Target: Colicin, from Pseudomonadota (possibly one domain of it): MIFVTGLPDWLVACFRIALLGEIYQNIRAIAVGYSEGSELLIRYYLDREPTDFDRESAEIVITNLEAAITEVRLSKVDVECIYTSDLQRDLPPLSGFIYARREIS

Starting binder, a nanobody numbered sequentially along the chain shown: QVQLQESGGGLVQAGGSLRLSCAASGITSDRYRIAWYRQTPGKQRERIAIITLGGTIEYVDSVKGRFTISRDDAKNTMYLQMNSLIPEDTAVYYCNLFVIYDSGASMFWGRGTQVTVSS

Structure prediction before any mutation:
């Protein structure tokens, strides 16, 4: 999957709505990859090993996102949940981050 | 690659019934949940029925008691039985699959089937 550089403004606006009430403490950051073919990858960077809770939480975000989108039809939405201890500045942003928690090191 | 194909839509009189089917191919995990959505032009998709990963069945209030979601794992086919149809049920109906893998998950959509309920 080849991602565009940067997230379109309409998609950022839709994610703002989709993430209301859906951020929890274990999420270090969320990166989004968006392709010319309207394929989406949502990558959660977590501070502990993923469980089905995280994948189901992402399902809720996708549901909220689809409810907010009016102009395009996403052809595929993938979720990756990744535990990492890497420095936040080193996390791959894909097309761009939509959330990053404050981290003090 | 997962592919979903809906069928069973069409034109029906108010008070009538339809059964929608969704044939799935390419599923490589047994950890998935199914849902039905519908959409009218210019409006957002609405999830109207779901069988969750835990097996719980949920409906939105507007279809509760009239619609029944089910699955036949032997045929990799999902169903939506729609009874007591009203004109407000007119929409394109989509089946939706959320598949859980070890490293993440994927959401897939069918192409949709039109349901039209005449008064």
């Amino acid at each position: 999957m080849i991602f565009v550089t940067g997230l379109p403004d309409w998609l950022v606006a839709c994610f703002r709505i989709a993430l209301l009430g859906e951020i929890y403490q274990n999420i270090r950051a969320i990166a989004v990859g968006y392709s010319e073919g309207s394929e989406l990858l949502i990558r959660y960077y977590l501070d502990r090993e993923p469980t089905d809770f995280d994948r189901e939480s992402a399902e809720i975000v996708i549901t909220n996102l689809e409810a907010a989108i009016t102009e395009v039809r996403l052809s595929k939405v993938d979720v990756e949940c990744i535990y990492t201890s890497d420095l936040q500045r080193d996390l791959p942003p894909l097309s761009g981050f939509i959330y990053a928690r404050r981290e003090i090191s | 690659q997962v592919q979903l194909q809906e069928s069973g839509g069409g034109l029906v009189q108010a008070g009538g019934s339809l059964r929608l089917s969704c044939a799935a191919s390419g599923i490589t995990s047994d950890r998935y949940r199914i849902a039905w959505y519908r959409q009218t032009p210019g409006k957002q998709r609405e999830r109207i029925a779901i069988i969750t990963l835990g097996g719980t069945i949920e409906y939105v209030d507007s279809v509760k008691g009239r619609f029944t979601i089910s699955r036949d794992d032997a045929k990799n086919t999902m169903y939506l039985q729609m009874n007591s149809l009203i004109p407000e049920d007119t929409a394109v109906y989509y089946c939706n699959l959320f598949v859980i893998y070890d490293s993440g998950a994927s959401m897939f959509w069918g192409r949709g089937t039109q349901v039209t309920v005449s008064s």

Nothing here was measured at the bench; the structures and the effects on binding alike are computed predictions.

### Design 1: F98→H

This edit replaces a phenylalanine in the binder's CDR3 with histidine. Think of F98→H as an upgrade to predicted binding, and a plain one. It is carried forward, so H98 is now part of the working design.

In the starting binder, F98 rests against the target's E59. H98 keeps that contact and also hydrogen-bonds to target E59 and E66, while packing against I62, T63 and E66. The whole pose shifts as well: binder R31 now forms a salt bridge with target E56, R33 gains one with E66, and Q44 gives up its contacts with A67. A likely reason for the gain is that histidine keeps an aromatic ring while adding polarity beside two acidic residues, though the shifted pose makes it hard to credit the side chain alone.

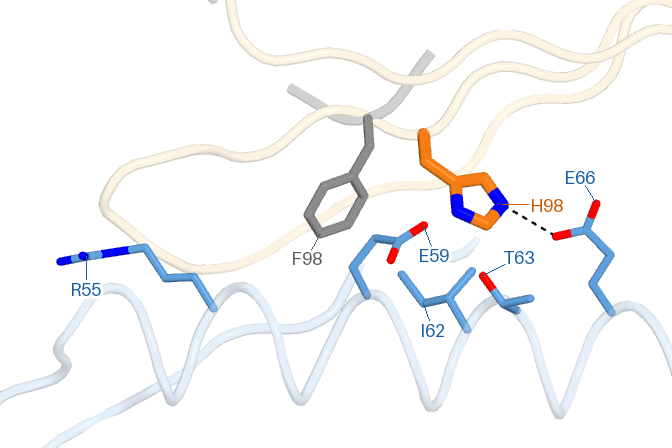
Close-up of F98→H, with the old side chain in gray, the new one in orange and target residues R55, E59, I62, T63 and E66 in blue. These views use one predicted model apiece and draw its polar contacts as dashes; a bond that most other predictions lack is treated as absent in the text.

### Design 2: G54→R + H98→F + F108→L

Three edits arrive together: an arginine in CDR2 in place of glycine, a return to phenylalanine at position 98, and a leucine for phenylalanine at 108, late in CDR3. If G54→R + H98→F + F108→L is engineered into this binder, the target is predicted to find it a much tighter partner. All three are carried forward.

G54 has no steady contact with the target, whereas R54 forms a salt bridge with target E56. F98 goes back to packing on E59, giving up histidine's hydrogen bonds, and L108 covers target K76 just as F108 did. Elsewhere, binder R45 gains a salt bridge with target E66 and a hydrogen bond to the backbone of L74. The new pairing of opposite charges at R54 probably helps, but the three edits were never separated, so none can claim the gain.

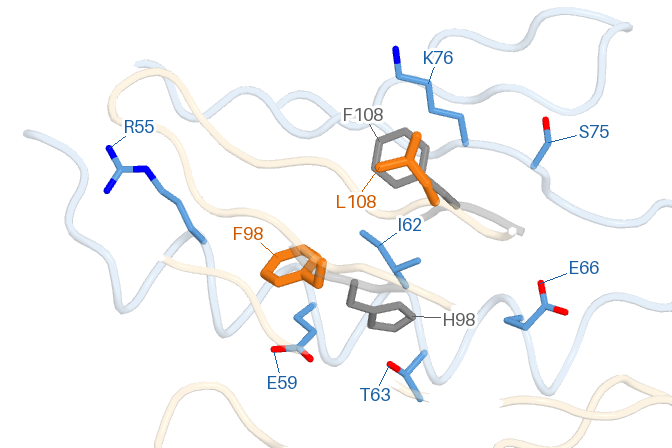
Close-up of H98→F and F108→L, with target residues R55, E59, I62, T63, E66, S75 and K76.

### Design 3: F98→L

Position 98 in CDR3 changes again, this time from phenylalanine to leucine. Predicted engagement of the target by the F98→L variant wanes sharply. The edit is dropped and F98 stays.

L98 still packs on target E59, so the direct contact survives in kind. The losses lie around it: binder L53 no longer packs on E56, M107 lets go of E59, and W109 loses a backbone-to-backbone hydrogen bond with S75. Leucine is greasy but smaller than phenylalanine and has no ring, which may leave this patch less well filled.

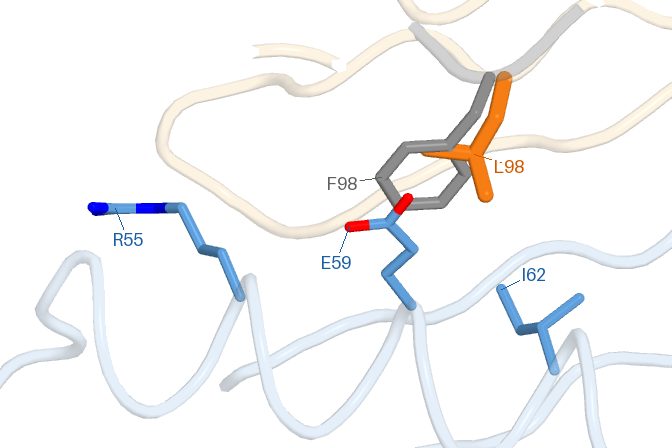
Close-up of F98→L, with target residues R55, E59 and I62.

### Design 4: F98→K

The same CDR3 position now receives a lysine. Here's the takeaway for F98→K: predicted binding deteriorates, and by a wide margin. The working design keeps F98.

F98 packs on target E59, but with K98 the model settles on no pose certain enough to read contacts from. A positive charge near acidic E59 might look attractive on paper. The inference is that charge alone does not replace the aromatic surface lost here.

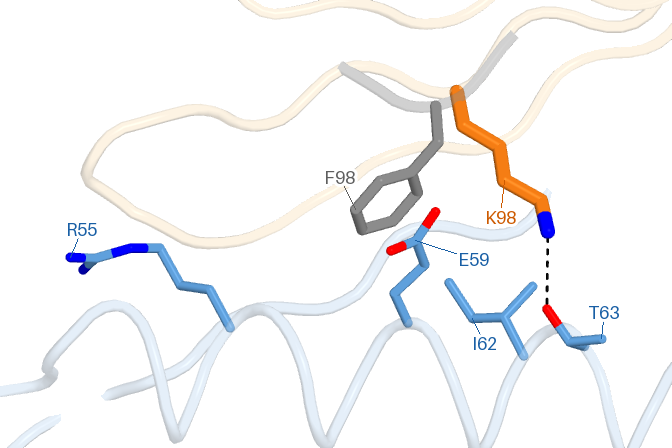
Close-up of F98→K, with target residues R55, E59, I62 and T63.

### Design 5: S106→E

This edit puts a glutamate in place of a small serine in CDR3. Flagging S106→E as probably indistinguishable from the working design, on the predictions. It is not carried forward, and S106 remains.

S106 hydrogen-bonds to target D78. E106 instead places one negative charge near another, which would normally be unfavorable. The contacts don't explain why no penalty shows; perhaps the serine's hydrogen bond contributes little to begin with.

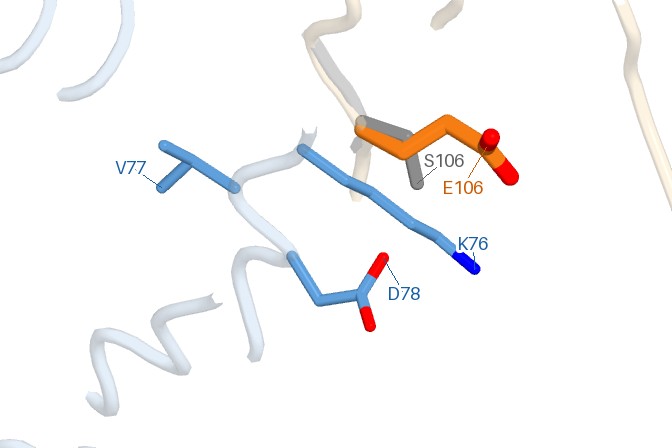
Close-up of S106→E, with target residues K76, V77 and D78.

### Design 6: R33→Q + F98→L + L108→N

One edit falls in CDR1 and two in CDR3: arginine to glutamine at 33, phenylalanine to leucine at 98, and leucine to asparagine at 108. The substitution set R33→Q + F98→L + L108→N, set against the working design, is predicted to underperform it badly. None of the three is kept.

R33 holds target E59 through a salt bridge, and the uncharged Q33 makes only slight contact there. L98 moves its packing from E59 to I62, while N108 scarcely meets S75 and K76, where L108 had covered K76. Binder Q44 and R45 also lose their hydrogen bonds to the target backbone at A67 and L74. Losing the positive charge opposite E59 is a plausible part of the cost. F98→L is already predicted to be harmful alone, so the shares of the other two remain unknown.

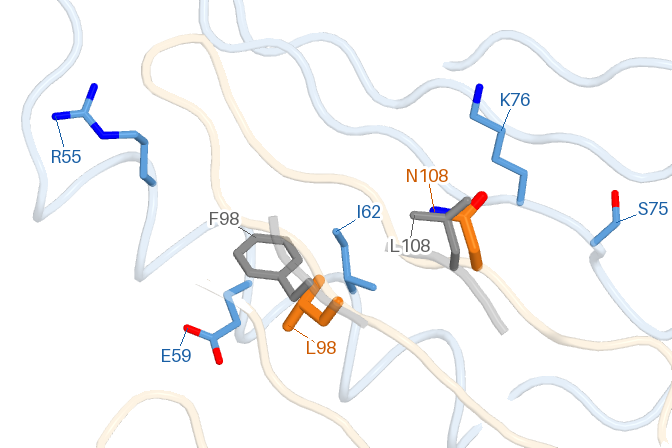
Close-up of F98→L and L108→N, with target residues R55, E59, I62, S75 and K76.

### Design 7: L53→R + I100→K + G104→K

Three positively charged residues go in at once, one in CDR2 and two in CDR3. Think of L53→R + I100→K + G104→K as a severe downgrade to predicted binding. The working design stays as it was.

Before the change, L53 packs on target E56, I100 packs on target R55, and G104 lies at the edge of contact with R55 and V79. Afterwards, no dependable pose emerges for any of the three. One likely problem is that I100 and G104 both sit near a target arginine, so lysines there bring like charges together. The edits were tested only as a group, so the blame can't be divided.

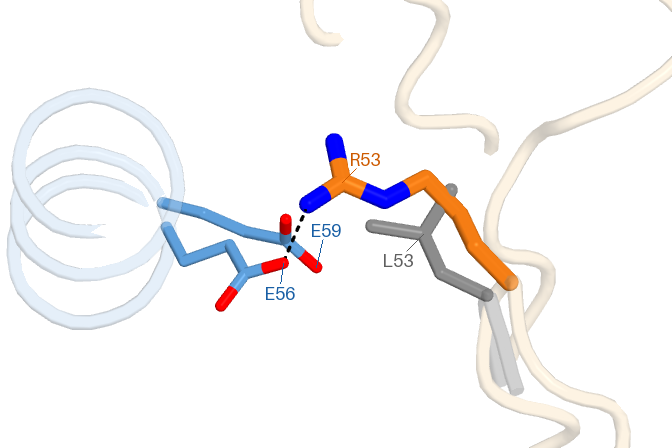
Close-up of L53→R, with target residues E56 and E59.

### Design 8: R33→K

This CDR1 edit swaps one positively charged side chain for another. If R33→K is engineered into this binder, the target is predicted to find it a looser partner, plainly though not drastically. R33 is retained.

K33 keeps the salt bridge with target E59 and packs on it too, so the local contact looks intact. Farther away, binder Q44 no longer packs on T70 and I100 no longer packs on R55. Arginine's larger, flatter charged group may suit this acidic spot better than lysine's, but the listed contacts only partly account for the drop.

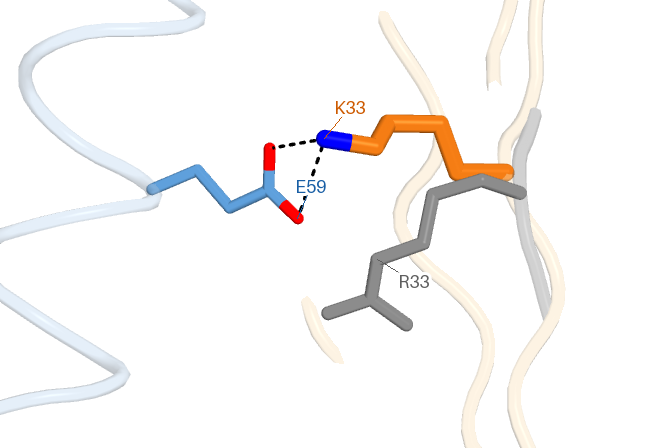
Close-up of R33→K, with target residue E59.

### Design 9: A105→F

A small alanine in CDR3 becomes a bulky phenylalanine. Predicted engagement of the target by the A105→F variant wanes heavily. The edit is rejected, leaving A105 in place.

A105 meets the target through a backbone-to-backbone hydrogen bond with V79. F105 keeps that bond and adds packing against target R55, A58, E59, I62 and V79, which sounds like a gain. Yet binder Q44 loses its hydrogen bond to the A67 backbone and its packing on T70, and R45 loses its salt bridge with E66. The bulk of the ring probably disturbs the fit elsewhere by more than its own contacts repay.

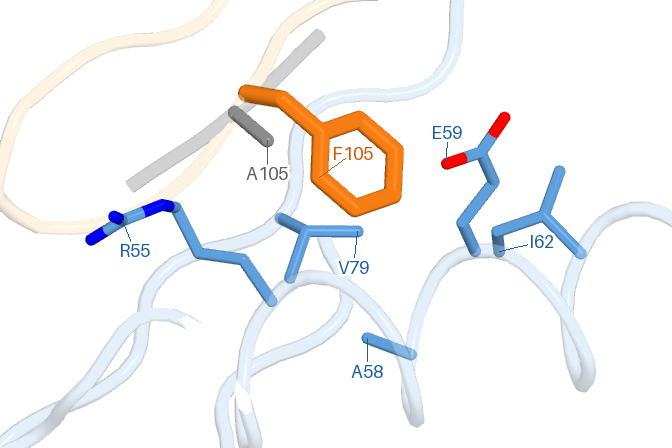
Close-up of A105→F, with target residues R55, A58, E59, I62 and V79.

### Design 10: Y101→R

This edit exchanges a CDR3 tyrosine for arginine. Here's the takeaway for Y101→R: predicted binding holds steady. The edit is not adopted, so Y101 stays.

Position 101 touches the target through its own backbone, which hydrogen-bonds to target R55, and that bond is the same with either residue. Since the side chain makes no listed contact, its identity probably matters little.

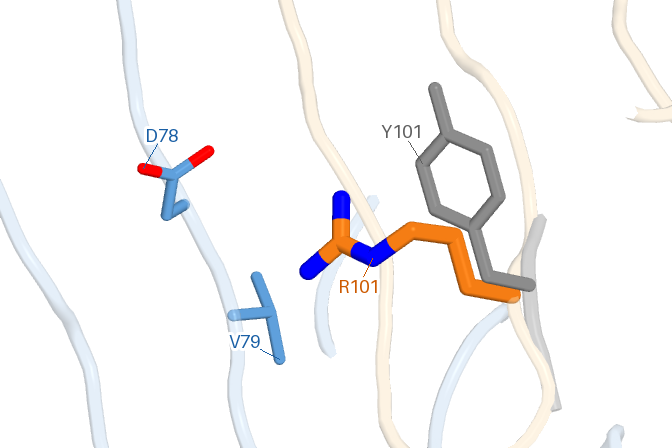
Close-up of Y101→R, with target residues D78 and V79.

### Design 11: R31→N

In CDR1, a long charged arginine gives way to a shorter, neutral asparagine. Flagging R31→N as probably tighter than the working design, by a plain margin in the predictions. It is carried forward, and N31 joins R54, F98 and L108.

R31 forms a salt bridge with target D52; N31 replaces it with a hydrogen bond to the same residue. Trading a charged pair for a neutral contact would not usually be expected to help, and the contacts don't explain the gain. They show only that a smaller polar side chain can still engage D52.

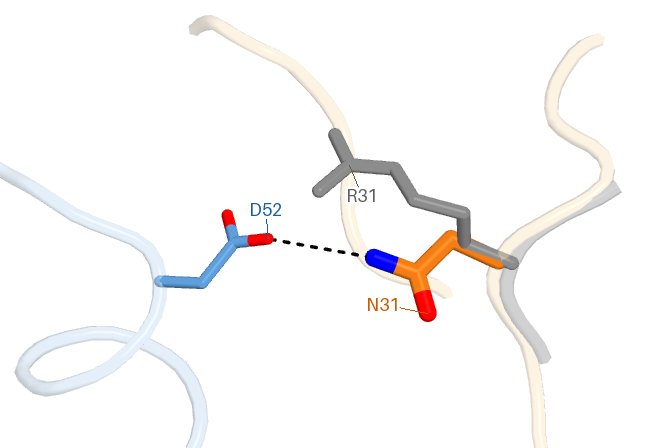
Close-up of R31→N, with target residue D52.

### Design 12: Y101→F

Position 101 of CDR3 is edited again, from tyrosine to the closely related phenylalanine. The substitution Y101→F, set against the working design, is predicted to match it. Y101 is kept.

The backbone hydrogen bond from position 101 to target R55 is no longer seen, and F101 makes only marginal contact with that residue. As with arginine here, the change costs nothing noticeable, which suggests that this site carries little of the predicted binding.

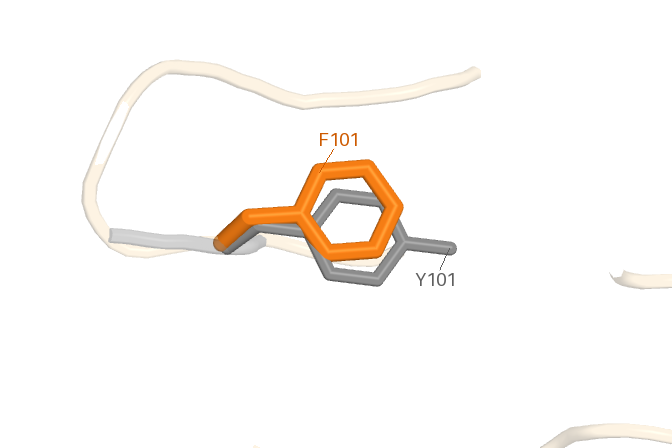
Close-up of Y101→F, with no target residue close enough to be drawn.

### Design 13: M107→D

A greasy methionine near the end of CDR3 becomes a negatively charged aspartate. Think of M107→D as a steep downgrade to predicted binding. M107 remains in the working design.

M107 packs on target E59 and I62 and shares a backbone-to-backbone hydrogen bond with V77. With D107, no pose is reliable enough to describe. The likely reason is charge: aspartate swaps a hydrophobic contact for a negative group close to target E59.

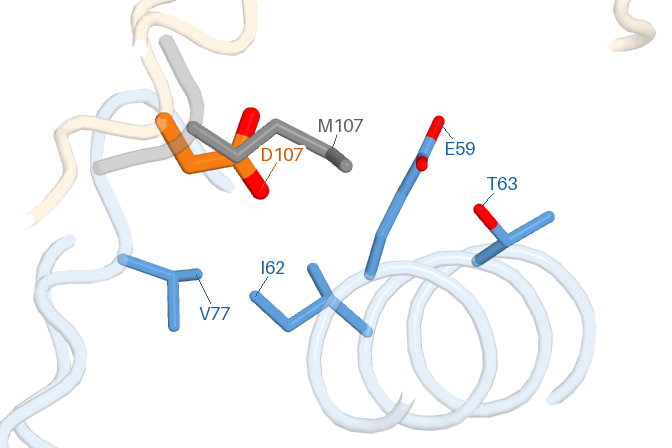
Close-up of M107→D, laid onto the earlier design's pose, with target residues E59, I62, T63 and V77.

### Design 14: I50→G + M107→F + L108→Q

One CDR2 edit and two CDR3 edits come together: isoleucine to glycine at 50, methionine to phenylalanine at 107, and leucine to glutamine at 108. If I50→G + M107→F + L108→Q is engineered into this binder, the target is predicted to find it a far looser partner. All three are discarded.

I50 only grazes target E59, M107 packs on E59 and I62, and L108 covers K76. None of the replacements has a trustworthy modelled position. Removing most of the side chain at 50 and adding polarity at 108 both cut hydrophobic surface, a plausible weakness, but the set doesn't show which edit matters most.

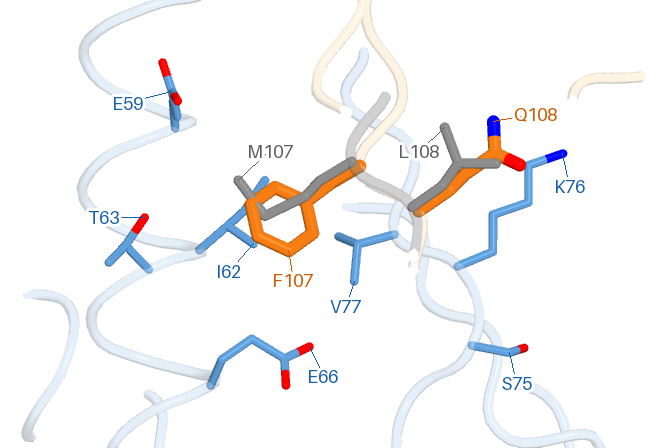
Close-up of M107→F and L108→Q, with target residues E59, I62, T63, E66, S75, K76 and V77.

### Design 15: F98→H

Histidine returns to position 98 in CDR3, now alongside N31, R54 and L108. Predicted engagement of the target by the F98→H variant wanes strongly. F98 is kept.

H98 again hydrogen-bonds to target E59 and E66 and packs on E59, I62, T63 and E66, whereas F98 packs on R55 and E59. This time, however, binder N31 loses its hydrogen bond to D52, R33 its salt bridge with E59, and Q39 its hydrogen bond to R73. The same substitution looked favorable in the starting binder, so its value appears to depend on the surrounding residues and pose: richer contacts at one position can come at the expense of others.

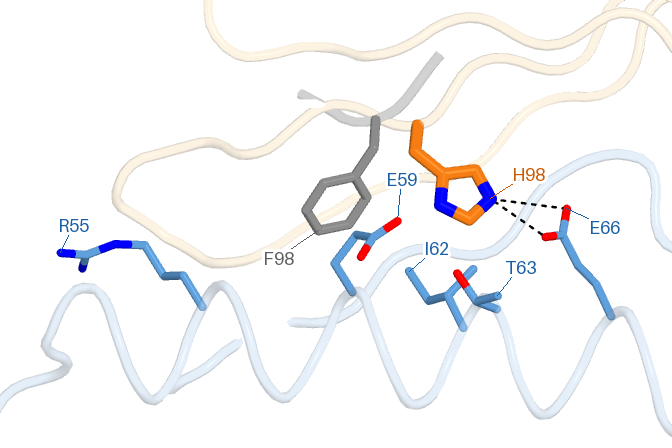
Close-up of F98→H, with target residues R55, E59, I62, T63 and E66.

### Design 16: R54→K + G104→T + A105→W

This set changes arginine to lysine in CDR2, and glycine to threonine and alanine to tryptophan side by side in CDR3. Here's the takeaway for R54→K + G104→T + A105→W: predicted binding deteriorates severely. The working design is unchanged.

R54 pairs with target E56, G104 lies lightly against R55 and V79, and A105 bonds backbone to backbone with V79. The model places none of the three new residues with confidence. Tryptophan's bulk at 105 is a reasonable suspect, since phenylalanine there is also predicted to be costly, but the other two edits can't be cleared.

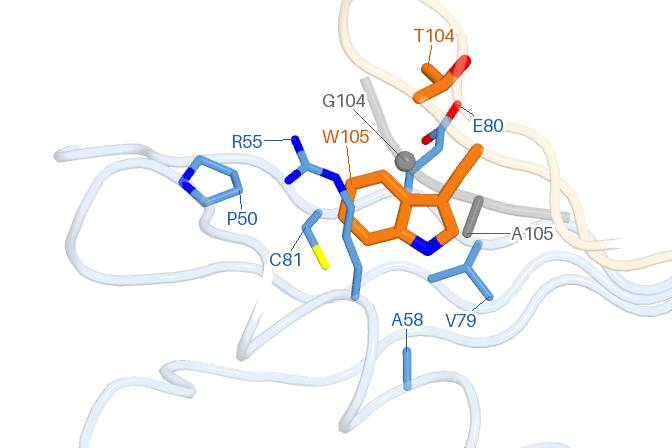
Close-up of A105→W and G104→T, with target residues P50, R55, A58, V79, E80 and C81.

### Design 17: A105→N

Position 105 in CDR3 takes an asparagine, a modest step up in size that also adds polarity. Flagging A105→N as probably much looser than the working design, according to the predictions. A105 stays.

Alanine's backbone-to-backbone hydrogen bond with target V79 can't be confirmed for N105, because no clear pose is found. Asparagine is larger and more polar than alanine, and either property could be the trouble.

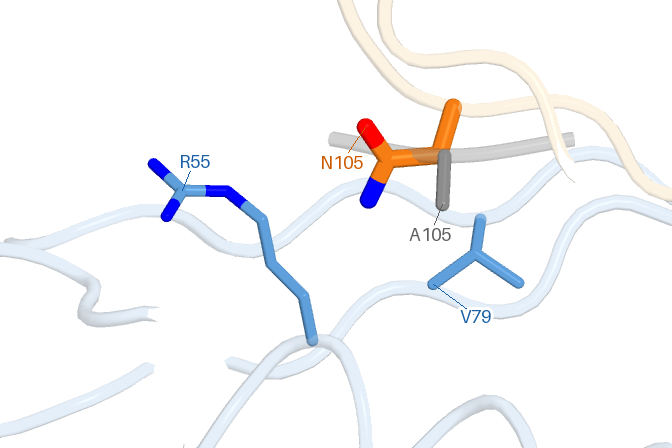
Close-up of A105→N, with target residues R55 and V79.

### The best design

The best design overall is the one carrying R31→N, G54→R and F108→L relative to the start, with the original F98 restored. It is predicted to bind far better than the starting nanobody.

Final binder: QVQLQESGGGLVQAGGSLRLSCAASGITSDNYRIAWYRQTPGKQRERIAIITLRGTIEYVDSVKGRFTISRDDAKNTMYLQMNSLIPEDTAVYYCNLFVIYDSGASMLWGRGTQVTVSS

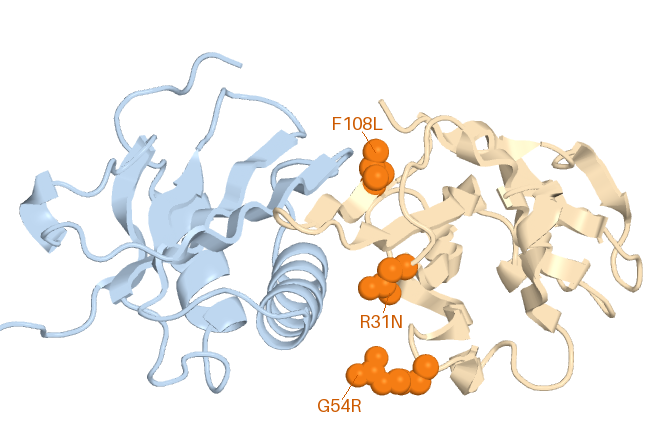
The whole final complex, with the target in pale blue, the binder in pale orange and the side chains that differ from the start as orange spheres.

### What this target wants from a binder

The target presents an acidic helical face, with D52, E56, E59 and E66, beside a strand running through K76, V77, D78 and V79. The predictions favor a binder that answers the acids with well-placed positive or polar groups and lays CDR3 along the strand.

Position 33 wants arginine, facing E59; lysine is predicted to be weaker even though it keeps the salt bridge. Position 31 does better with asparagine than arginine opposite D52, for reasons the contacts leave open. Arginine at 54 pairs sensibly with E56, but it arrived with other edits, so its own value is unproven. Framework residue R45, never edited, reaches E66 in the best design and is worth preserving.

In CDR3, position 98 favors phenylalanine in the best design's setting. Leucine and lysine are predicted to be poor there, and histidine helps only in the starting context. Position 105 favors alanine: asparagine and phenylalanine each fail alone, and tryptophan fails within a set. Position 107 favors methionine over aspartate, with phenylalanine there tested only in company. Leucine at 108 covers K76 and belongs to the best design, while the polar replacements appeared only in losing combinations.

Positions 101 and 106 look tolerant of the changes tried, making them reasonable places to adjust other properties. The main things to avoid are bulk or added polarity at 105, a negative charge at 107, and the loss of the aromatic ring at 98. Extra lysines near R55 also look risky, though that warning rests on a combined set. Above all, the predictions favor judging an edit by the whole interface, since new contacts at one residue can cost several elsewhere.